# Varying a minibinder against a YrhA family protein from Listeria seeligeri

The target was a YrhA family protein from Listeria seeligeri, or possibly one domain of it: MIQTYLNQIRSFEKEYGDEIPAPIKEEEIKKYTEWAKKEFHNQFPYEDYLFFLKLANGLNFNGLFLYGLQLEDDDLNIQLANNTWRESKYMQNYVFIGEDSISFFVWNMMEKKYEVLDKPSGDVFEEYDNLKNLLMEALETALPS

The starting design was a 70-residue minibinder: MSRREELRRAIEALERYLAALSALSKIAYRKLKRGDPAGQEIRDLLDRIAPKSTYRAIRQARDEFHRELE

Folding the sequences together gives this model.
Amino acid sequence: MIQTYLNQIRSFEKEYGDEIPAPIKEEEIKKYTEWAKKEFHNQFPYEDYLFFLKLANGLNFNGLFLYGLQLEDDDLNIQLANNTWRESKYMQNYVFIGEDSISFFVWNMMEKKYEVLDKPSGDVFEEYDNLKNLLMEALETALPS
Amino acid sequence: MSRREELRRAIEALERYLAALSALSKIAYRKLKRGDPAGQEIRDLLDRIAPKSTYRAIRQARDEFHRELE
């Protein structure tokens, strides 16, 4: 489960003096929701991703970045990330929820699927019908074997 | 060489660069899926030679060159 992986990451982070971000706060939920509605209307299931944000408002672990409402952190800021990556006309169909060194983690508004994209080409590595499966795979890959 | 030909050559160069990076990232992806430790080594290499800002810069430049050709 997602929380189990996050607890393992918390254990690693404590050893190195770091912490994962706290869950998103109520006033931040309003900002996140308003932003998502303004940018994507009903084409992005922002309430699905809110499930993760209520566990951790973003994550930066072992090269995995899962974005959150982190307006002061350029690496985790979901608004900045989408402004950056969606500048390309070839990426307009995607909502960016994370990345690692070789992949983007996205919601594909055209196919209505979560996808893992090859960063340089935009080709699809994997598709998922639900967010939980994408997050489980991304977290499992980031955790040491 | 004309301005248009220079822009087309620049776009082609950027696309070749992206293709080379994609060849590495796809190898890394396959190895990571198989549990081959070389996958993480290639991923670490890509972090050094193609950090996050590199992909943004390449795509932005390519898009700008295409717009100028219009």

The binder's first helix lay across target Ile102, Pro120 and Phe125, with polar contacts to the nearby acidic residues Asp118, Asp123, Glu126 and Glu137. Its second helix met the target loop carrying Ser101 and Ile102, and its third reached target Thr84, Trp85 and Tyr90. Nothing was measured experimentally; structures and binding effects alike were computational predictions.

## Step 1. R56L

For R56L, the model expected binding to rise. Binder Arg56, on the third helix, had rested against target Thr84 and Trp85 and formed a salt bridge with Glu87. Leucine gave up the bridge but kept the packing, which suggested that a compact hydrophobic side chain suited the surface beside the indole better than a long, charged one. This variant became the incumbent.

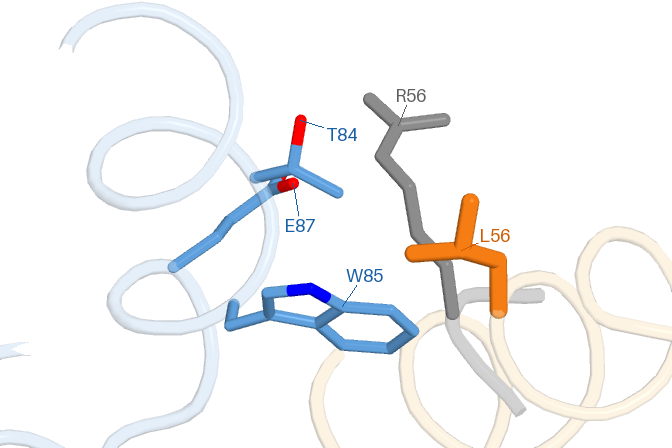
R56L, with the old side chain in gray, the new one in orange, and target Thr84, Trp85 and Glu87 in blue. In every panel, a dashed line is a polar contact in that particular model; the description keeps to bonds found in a majority of the models.

## Step 2. K33R and E70A

With K33R and E70A, the complex was predicted to form less readily. On the first helix, Arg33 preserved the lysine's salt bridge to target Glu137 and added one to Glu126, while binder residue 70 made no lasting contact in either form. The contacts did not explain the decline, and the incumbent stayed.

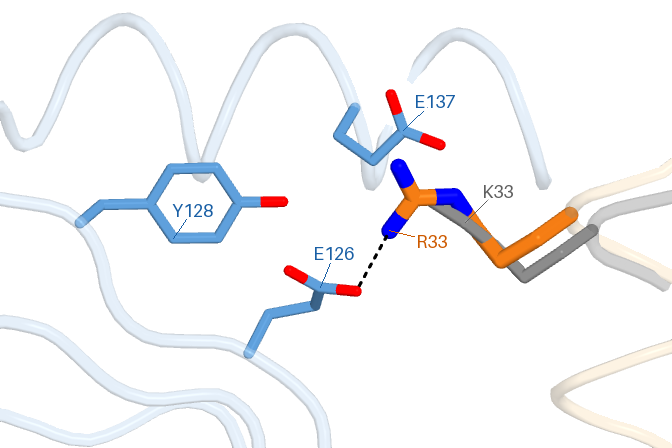
K33R beside target Glu126, Tyr128 and Glu137.

## Step 3. S25A and D63E

All told, the S25A and D63E variant bound more weakly in the model. Alanine on the first helix still touched target Ile102 but lost the serine's hydrogen bond to Asp118 and its contact with Pro120. On the third helix, Glu63 retained the aspartate's hydrogen bond to target Ser88. The missing hydroxyl seemed the likelier cause, though it was not tested alone. Neither mutation was kept.

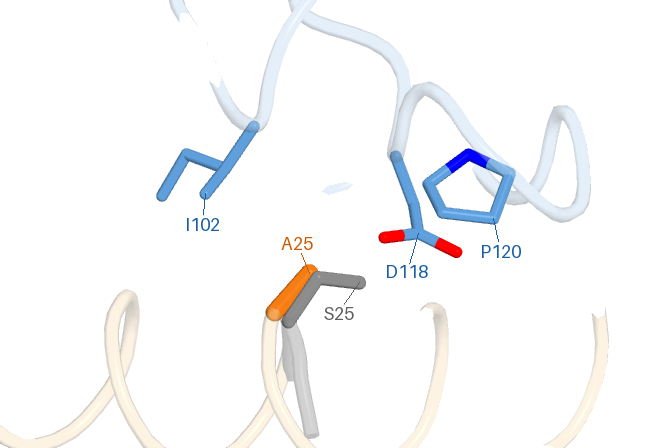
S25A among target Ile102, Asp118 and Pro120.

## Step 4. L32E and K33Y

Under L32E and K33Y, interaction with the target was computed to be disfavoured. Binder Leu32 had only grazed target Ile102, and glutamate did little more, brushing Ile102 and Thr141. Binder Tyr33 lost the salt bridge to target Glu137 and found no stable partner. Removing a positive charge and adding a negative one probably suited this acidic edge poorly, and the pair was dropped.

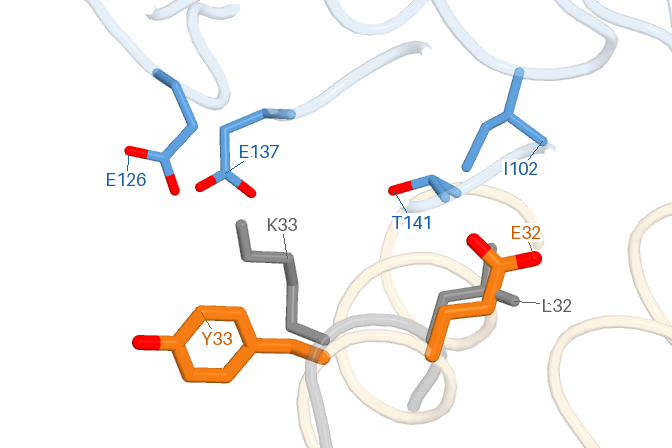
L32E and K33Y with target Ile102, Glu126, Glu137 and Thr141.

## Step 5. L32F and K33S

Were L32F and K33S made, recognition was predicted to deteriorate sharply. Neither new side chain held a contact with the target, so the bridge to target Glu137 disappeared again. Farther off, binder Arg43 stopped packing against target Ser101, and binder Gln60 lost its hydrogen bond to target Glu87, hinting at a wider disturbance. The incumbent stood.

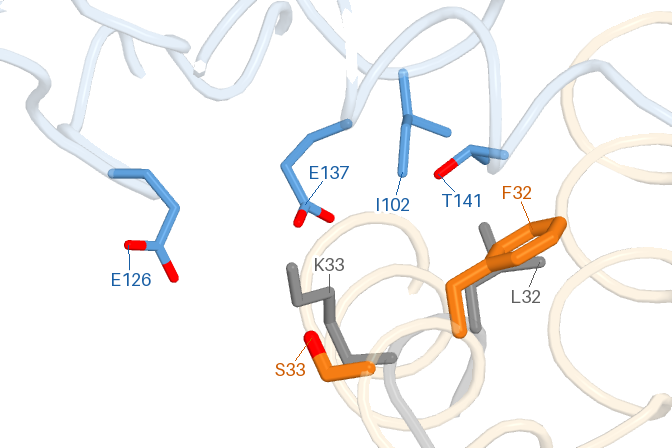
L32F and K33S near target Ile102, Glu126, Glu137 and Thr141.

## Step 6. Q40R and K52D

For Q40R with K52D, the model expected stronger binding. On the third helix, Lys52 had paired with target Glu99. Aspartate paired with target Lys119 instead and stayed against Trp85, although it now sat near the like charge of Glu99. On the second helix, Arg40 lightly touched target Leu143, Pro144 and Ser145, where glutamine had made no lasting contact. Either mutation could have supplied the gain, and both entered the incumbent.

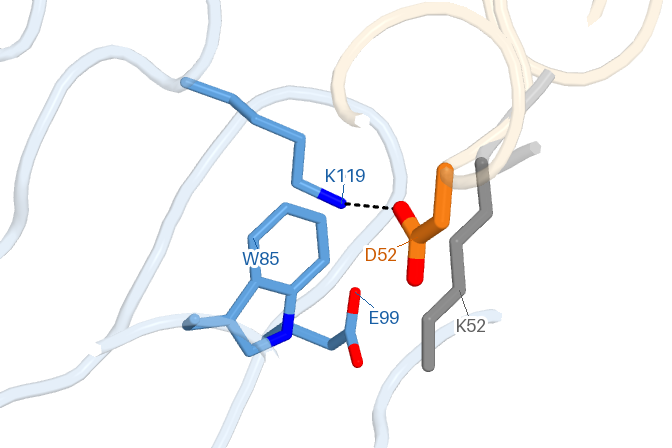
K52D beside target Trp85, Glu99 and Lys119.

## Step 7. Y29P

Upon Y29P, the modelled complex formed far less readily. Binder Tyr29 had lain against target Ile102 and Phe125 and hydrogen-bonded to Glu126. The variant could not be placed reliably, so its contacts were unknown. Proline removes the aromatic ring and a backbone amide hydrogen, and plausibly disrupted the first helix as well as the interface. Tyrosine was retained.

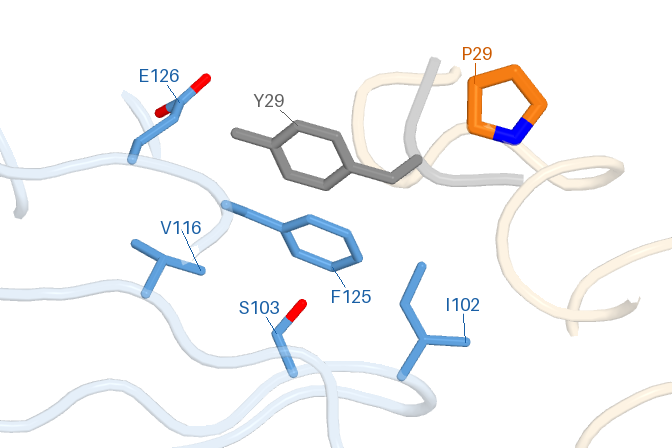
Y29P with target Ile102, Phe125 and Glu126.

## Step 8. L46V and R59F

Overall, the L46V and R59F variant was predicted to bind much more strongly. On the second helix, Val46 settled against target Ile102, which leucine had only skimmed. On the third, Phe59 kept the arginine's contact with target Trp85 and extended to Met91, a natural environment for an aromatic ring. Binder Tyr55 also gained contact with target Trp85, and binder Arg43 and Asp63 gained hydrogen bonds to target Ser101 and Lys89, respectively. Better hydrophobic fit was a reasonable explanation, but the credit could not be divided. Both mutations were carried forward.

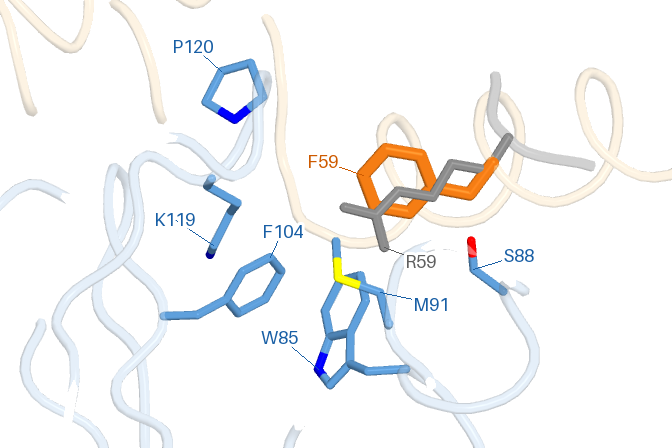
R59F among target Trp85, Ser88, Met91 and Phe104.

## Step 9. L32W and D63Y

With L32W and D63Y, the computed interaction was strongly disfavoured. Binder Trp32 reached target Thr141, but binder Arg40 lost a hydrogen bond to that residue's backbone. Binder Tyr63 gave up the aspartate's bond to the backbone of target Lys89, and neighbouring Arg62 left target Tyr90. The added bulk may have unsettled both regions, and the incumbent was unchanged.

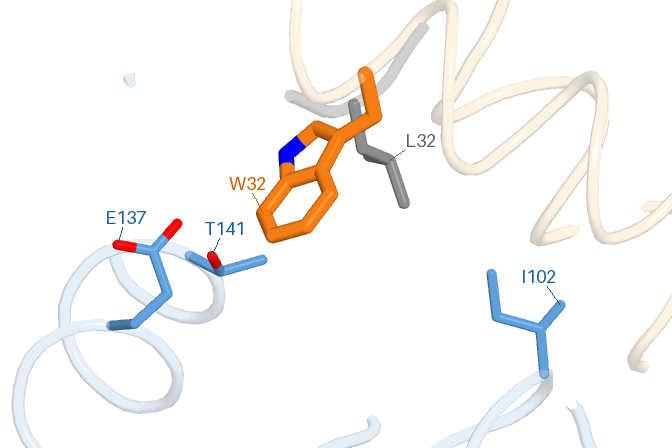
L32W near target Ile102, Glu137 and Thr141.

## Step 10. Y29L

Were Y29L introduced, recognition was expected to worsen. Leucine still met target Phe125 but lost the tyrosine's contacts with Ile102 and Glu126, including the hydrogen bond. Along the same helix, binder Ser25 lost its bond to target Asp118, and binder Lys33 its bridge to target Glu137. Hydrophobicity alone apparently could not replace the reach and hydroxyl of tyrosine, which stayed.

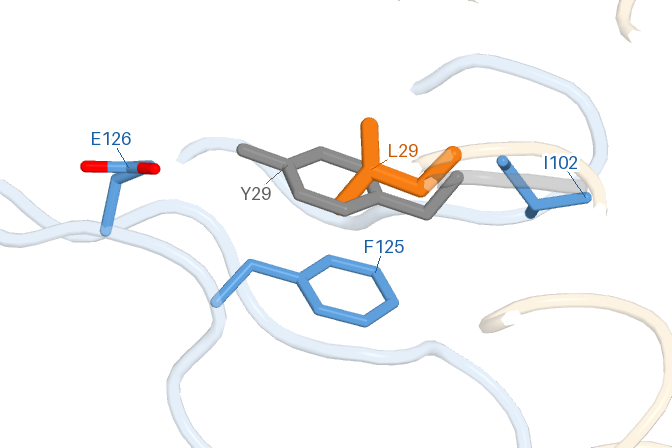
Y29L beside target Ile102, Phe125 and Glu126.

## Step 11. S25L and F59H

For S25L with F59H, the model expected binding to fall steeply. Binder Ser25 had hydrogen-bonded to target Asp118, and binder Phe59 had covered target Trp85 and Met91. No dependable arrangement emerged for the variant. Leucine may have crowded a small polar site, and histidine may have been too polar for the hydrophobic patch. Both were discarded.

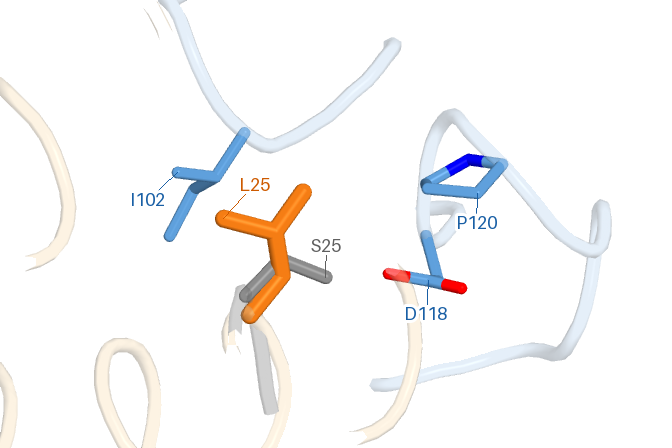
S25L with target Ile102, Asp118 and Pro120.

## Step 12. E15N and R62G

After E15N and R62G, the complex was predicted to form less easily. Binder residue 15, on the first helix, had no stable target contact before or after. Glycine on the third helix removed the arginine's packing against target Tyr90, and its flexibility may also have weakened the helix. The incumbent remained.

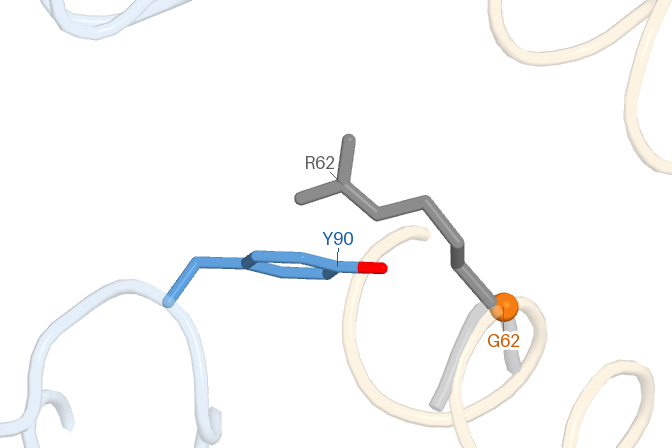
R62G beside target Tyr90.

## Step 13. R62A

On balance, the R62A variant bound more weakly in the model. Alanine likewise lost contact with target Tyr90. Because alanine favours helices and was the only mutation, the result pointed to the arginine side chain itself, whose length and flat guanidinium group suit an aromatic neighbour. Binder Arg62 was kept.

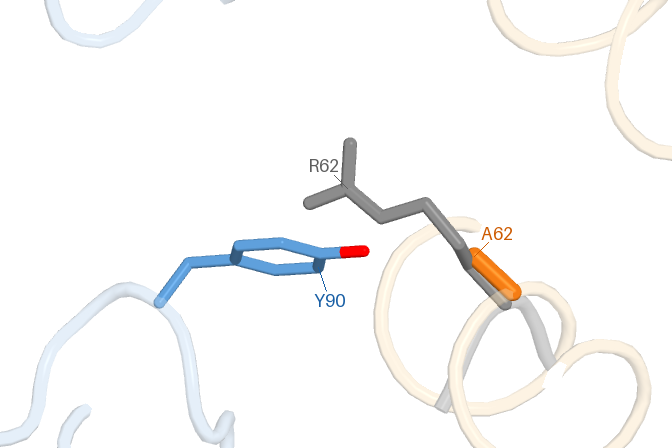
R62A beside target Tyr90.

## Step 14. E15D and K26Q

Under E15D and K26Q, the predicted interaction was heavily disfavoured. Binder Lys26, on the first helix, had lain against target Asp118, Asp123 and Phe125, forming a salt bridge with Asp123. The variant docked differently, with its Gln26 just brushing target Asn7 and Ser11, while binder residue 15 still held no contact. The lysine's charge probably helped locate the helix, although the pairing left that unproven. Neither mutation was adopted.

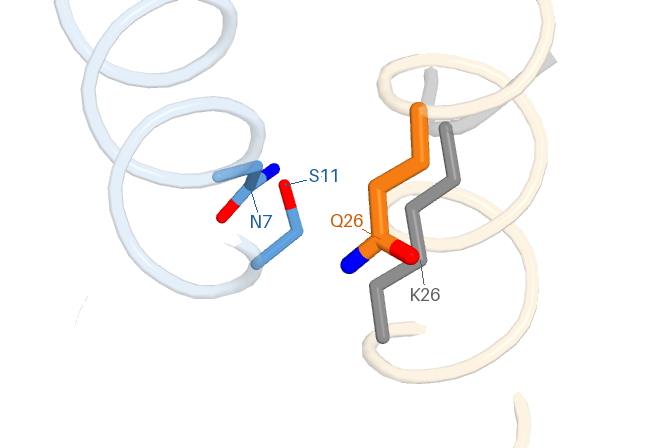
K26Q near target Asn7 and Ser11, with the old binder laid onto the new pose.

## Step 15. R43G

Were R43G made, recognition was expected to continue about unaltered. Binder Arg43, on the second helix, had made a backbone hydrogen bond with target Ser101 and leaned on Ile102, whereas glycine only grazed both. Those contacts apparently brought little net benefit. With no clear gain, the incumbent kept its arginine.

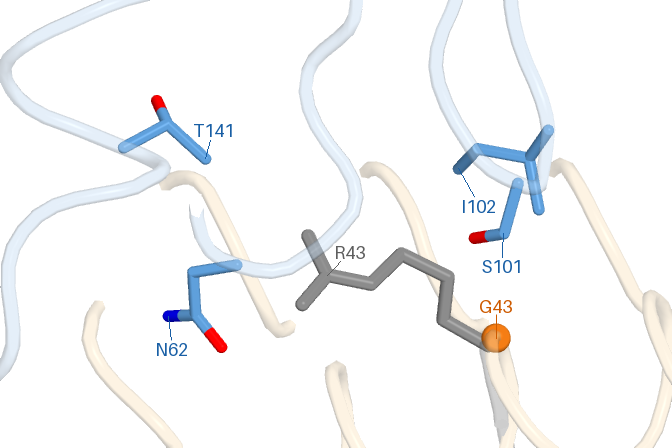
R43G with target Asn62, Ser101, Ile102 and Thr141.

## Step 16. S25M and R62W

For S25M with R62W, the model expected a large drop in binding. Binder Trp62 preserved the contact with target Tyr90. Binder Met25 lay against target Ile102 and Pro120 but lost the hydrogen bond to Asp118. Binder Lys26 also came away from target Asp118, and binder Asp63 from the backbone of target Lys89. The result fitted a preference for serine at binder position 25, though tryptophan could have contributed. The pair was set aside.

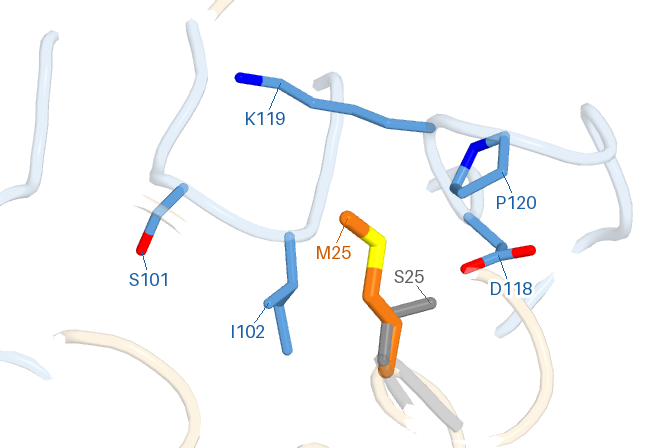
S25M among target Ile102, Asp118 and Pro120.

## The final design and what the target wanted

The best design came from step 8, carried Q40R, L46V, K52D, R56L and R59F, and was predicted to bind far better than the start, with a confidently modelled interface: MSRREELRRAIEALERYLAALSALSKIAYRKLKRGDPAGREIRDLVDRIAPDSTYLAIFQARDEFHRELE

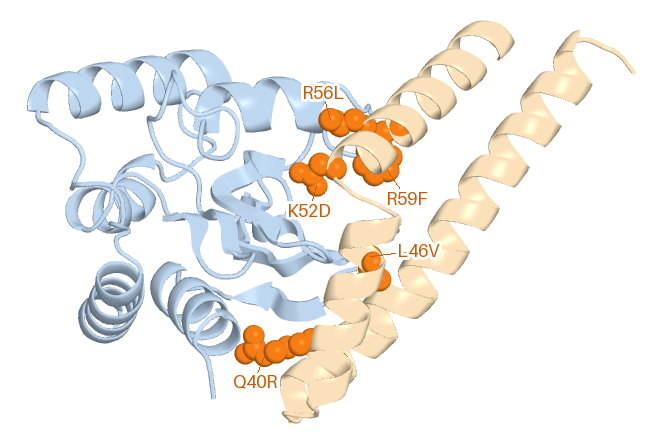
The final complex, with the target in pale blue, the binder in pale orange and side chains that differ from the start as orange spheres.

On the binder's first helix, the predictions favoured tyrosine at 29, spanning target Ile102, Phe125 and Glu126. They also favoured a small hydrogen-bond donor at 25 and lysines at 26 and 33, facing target Asp118, Asp123 and Glu137, although that evidence came from paired mutations. Binder Leu18, Leu21, Ser22 and Tyr55 covered target Pro120 but were never varied.

On the third helix, the preferred designs placed hydrophobic Leu56 and Phe59 around target Trp85, Asp52 by target Lys119, Arg62 against target Tyr90 and Asp63 at the backbone of target Lys89. The second helix offered Val46 to target Ile102 and Arg40 to the backbone of target Thr141 and Leu143, while binder position 43 tolerated losing its side chain.

The predictions argued against proline or leucine at binder position 29 and against truncating Arg62. Every pair that replaced binder Ser25, Lys26, Leu32, Lys33 or Asp63 also fared worse. Broadly, they favoured nonpolar packing around target Trp85 and Ile102, with well-placed donors and positive charges along the target's acidic edge.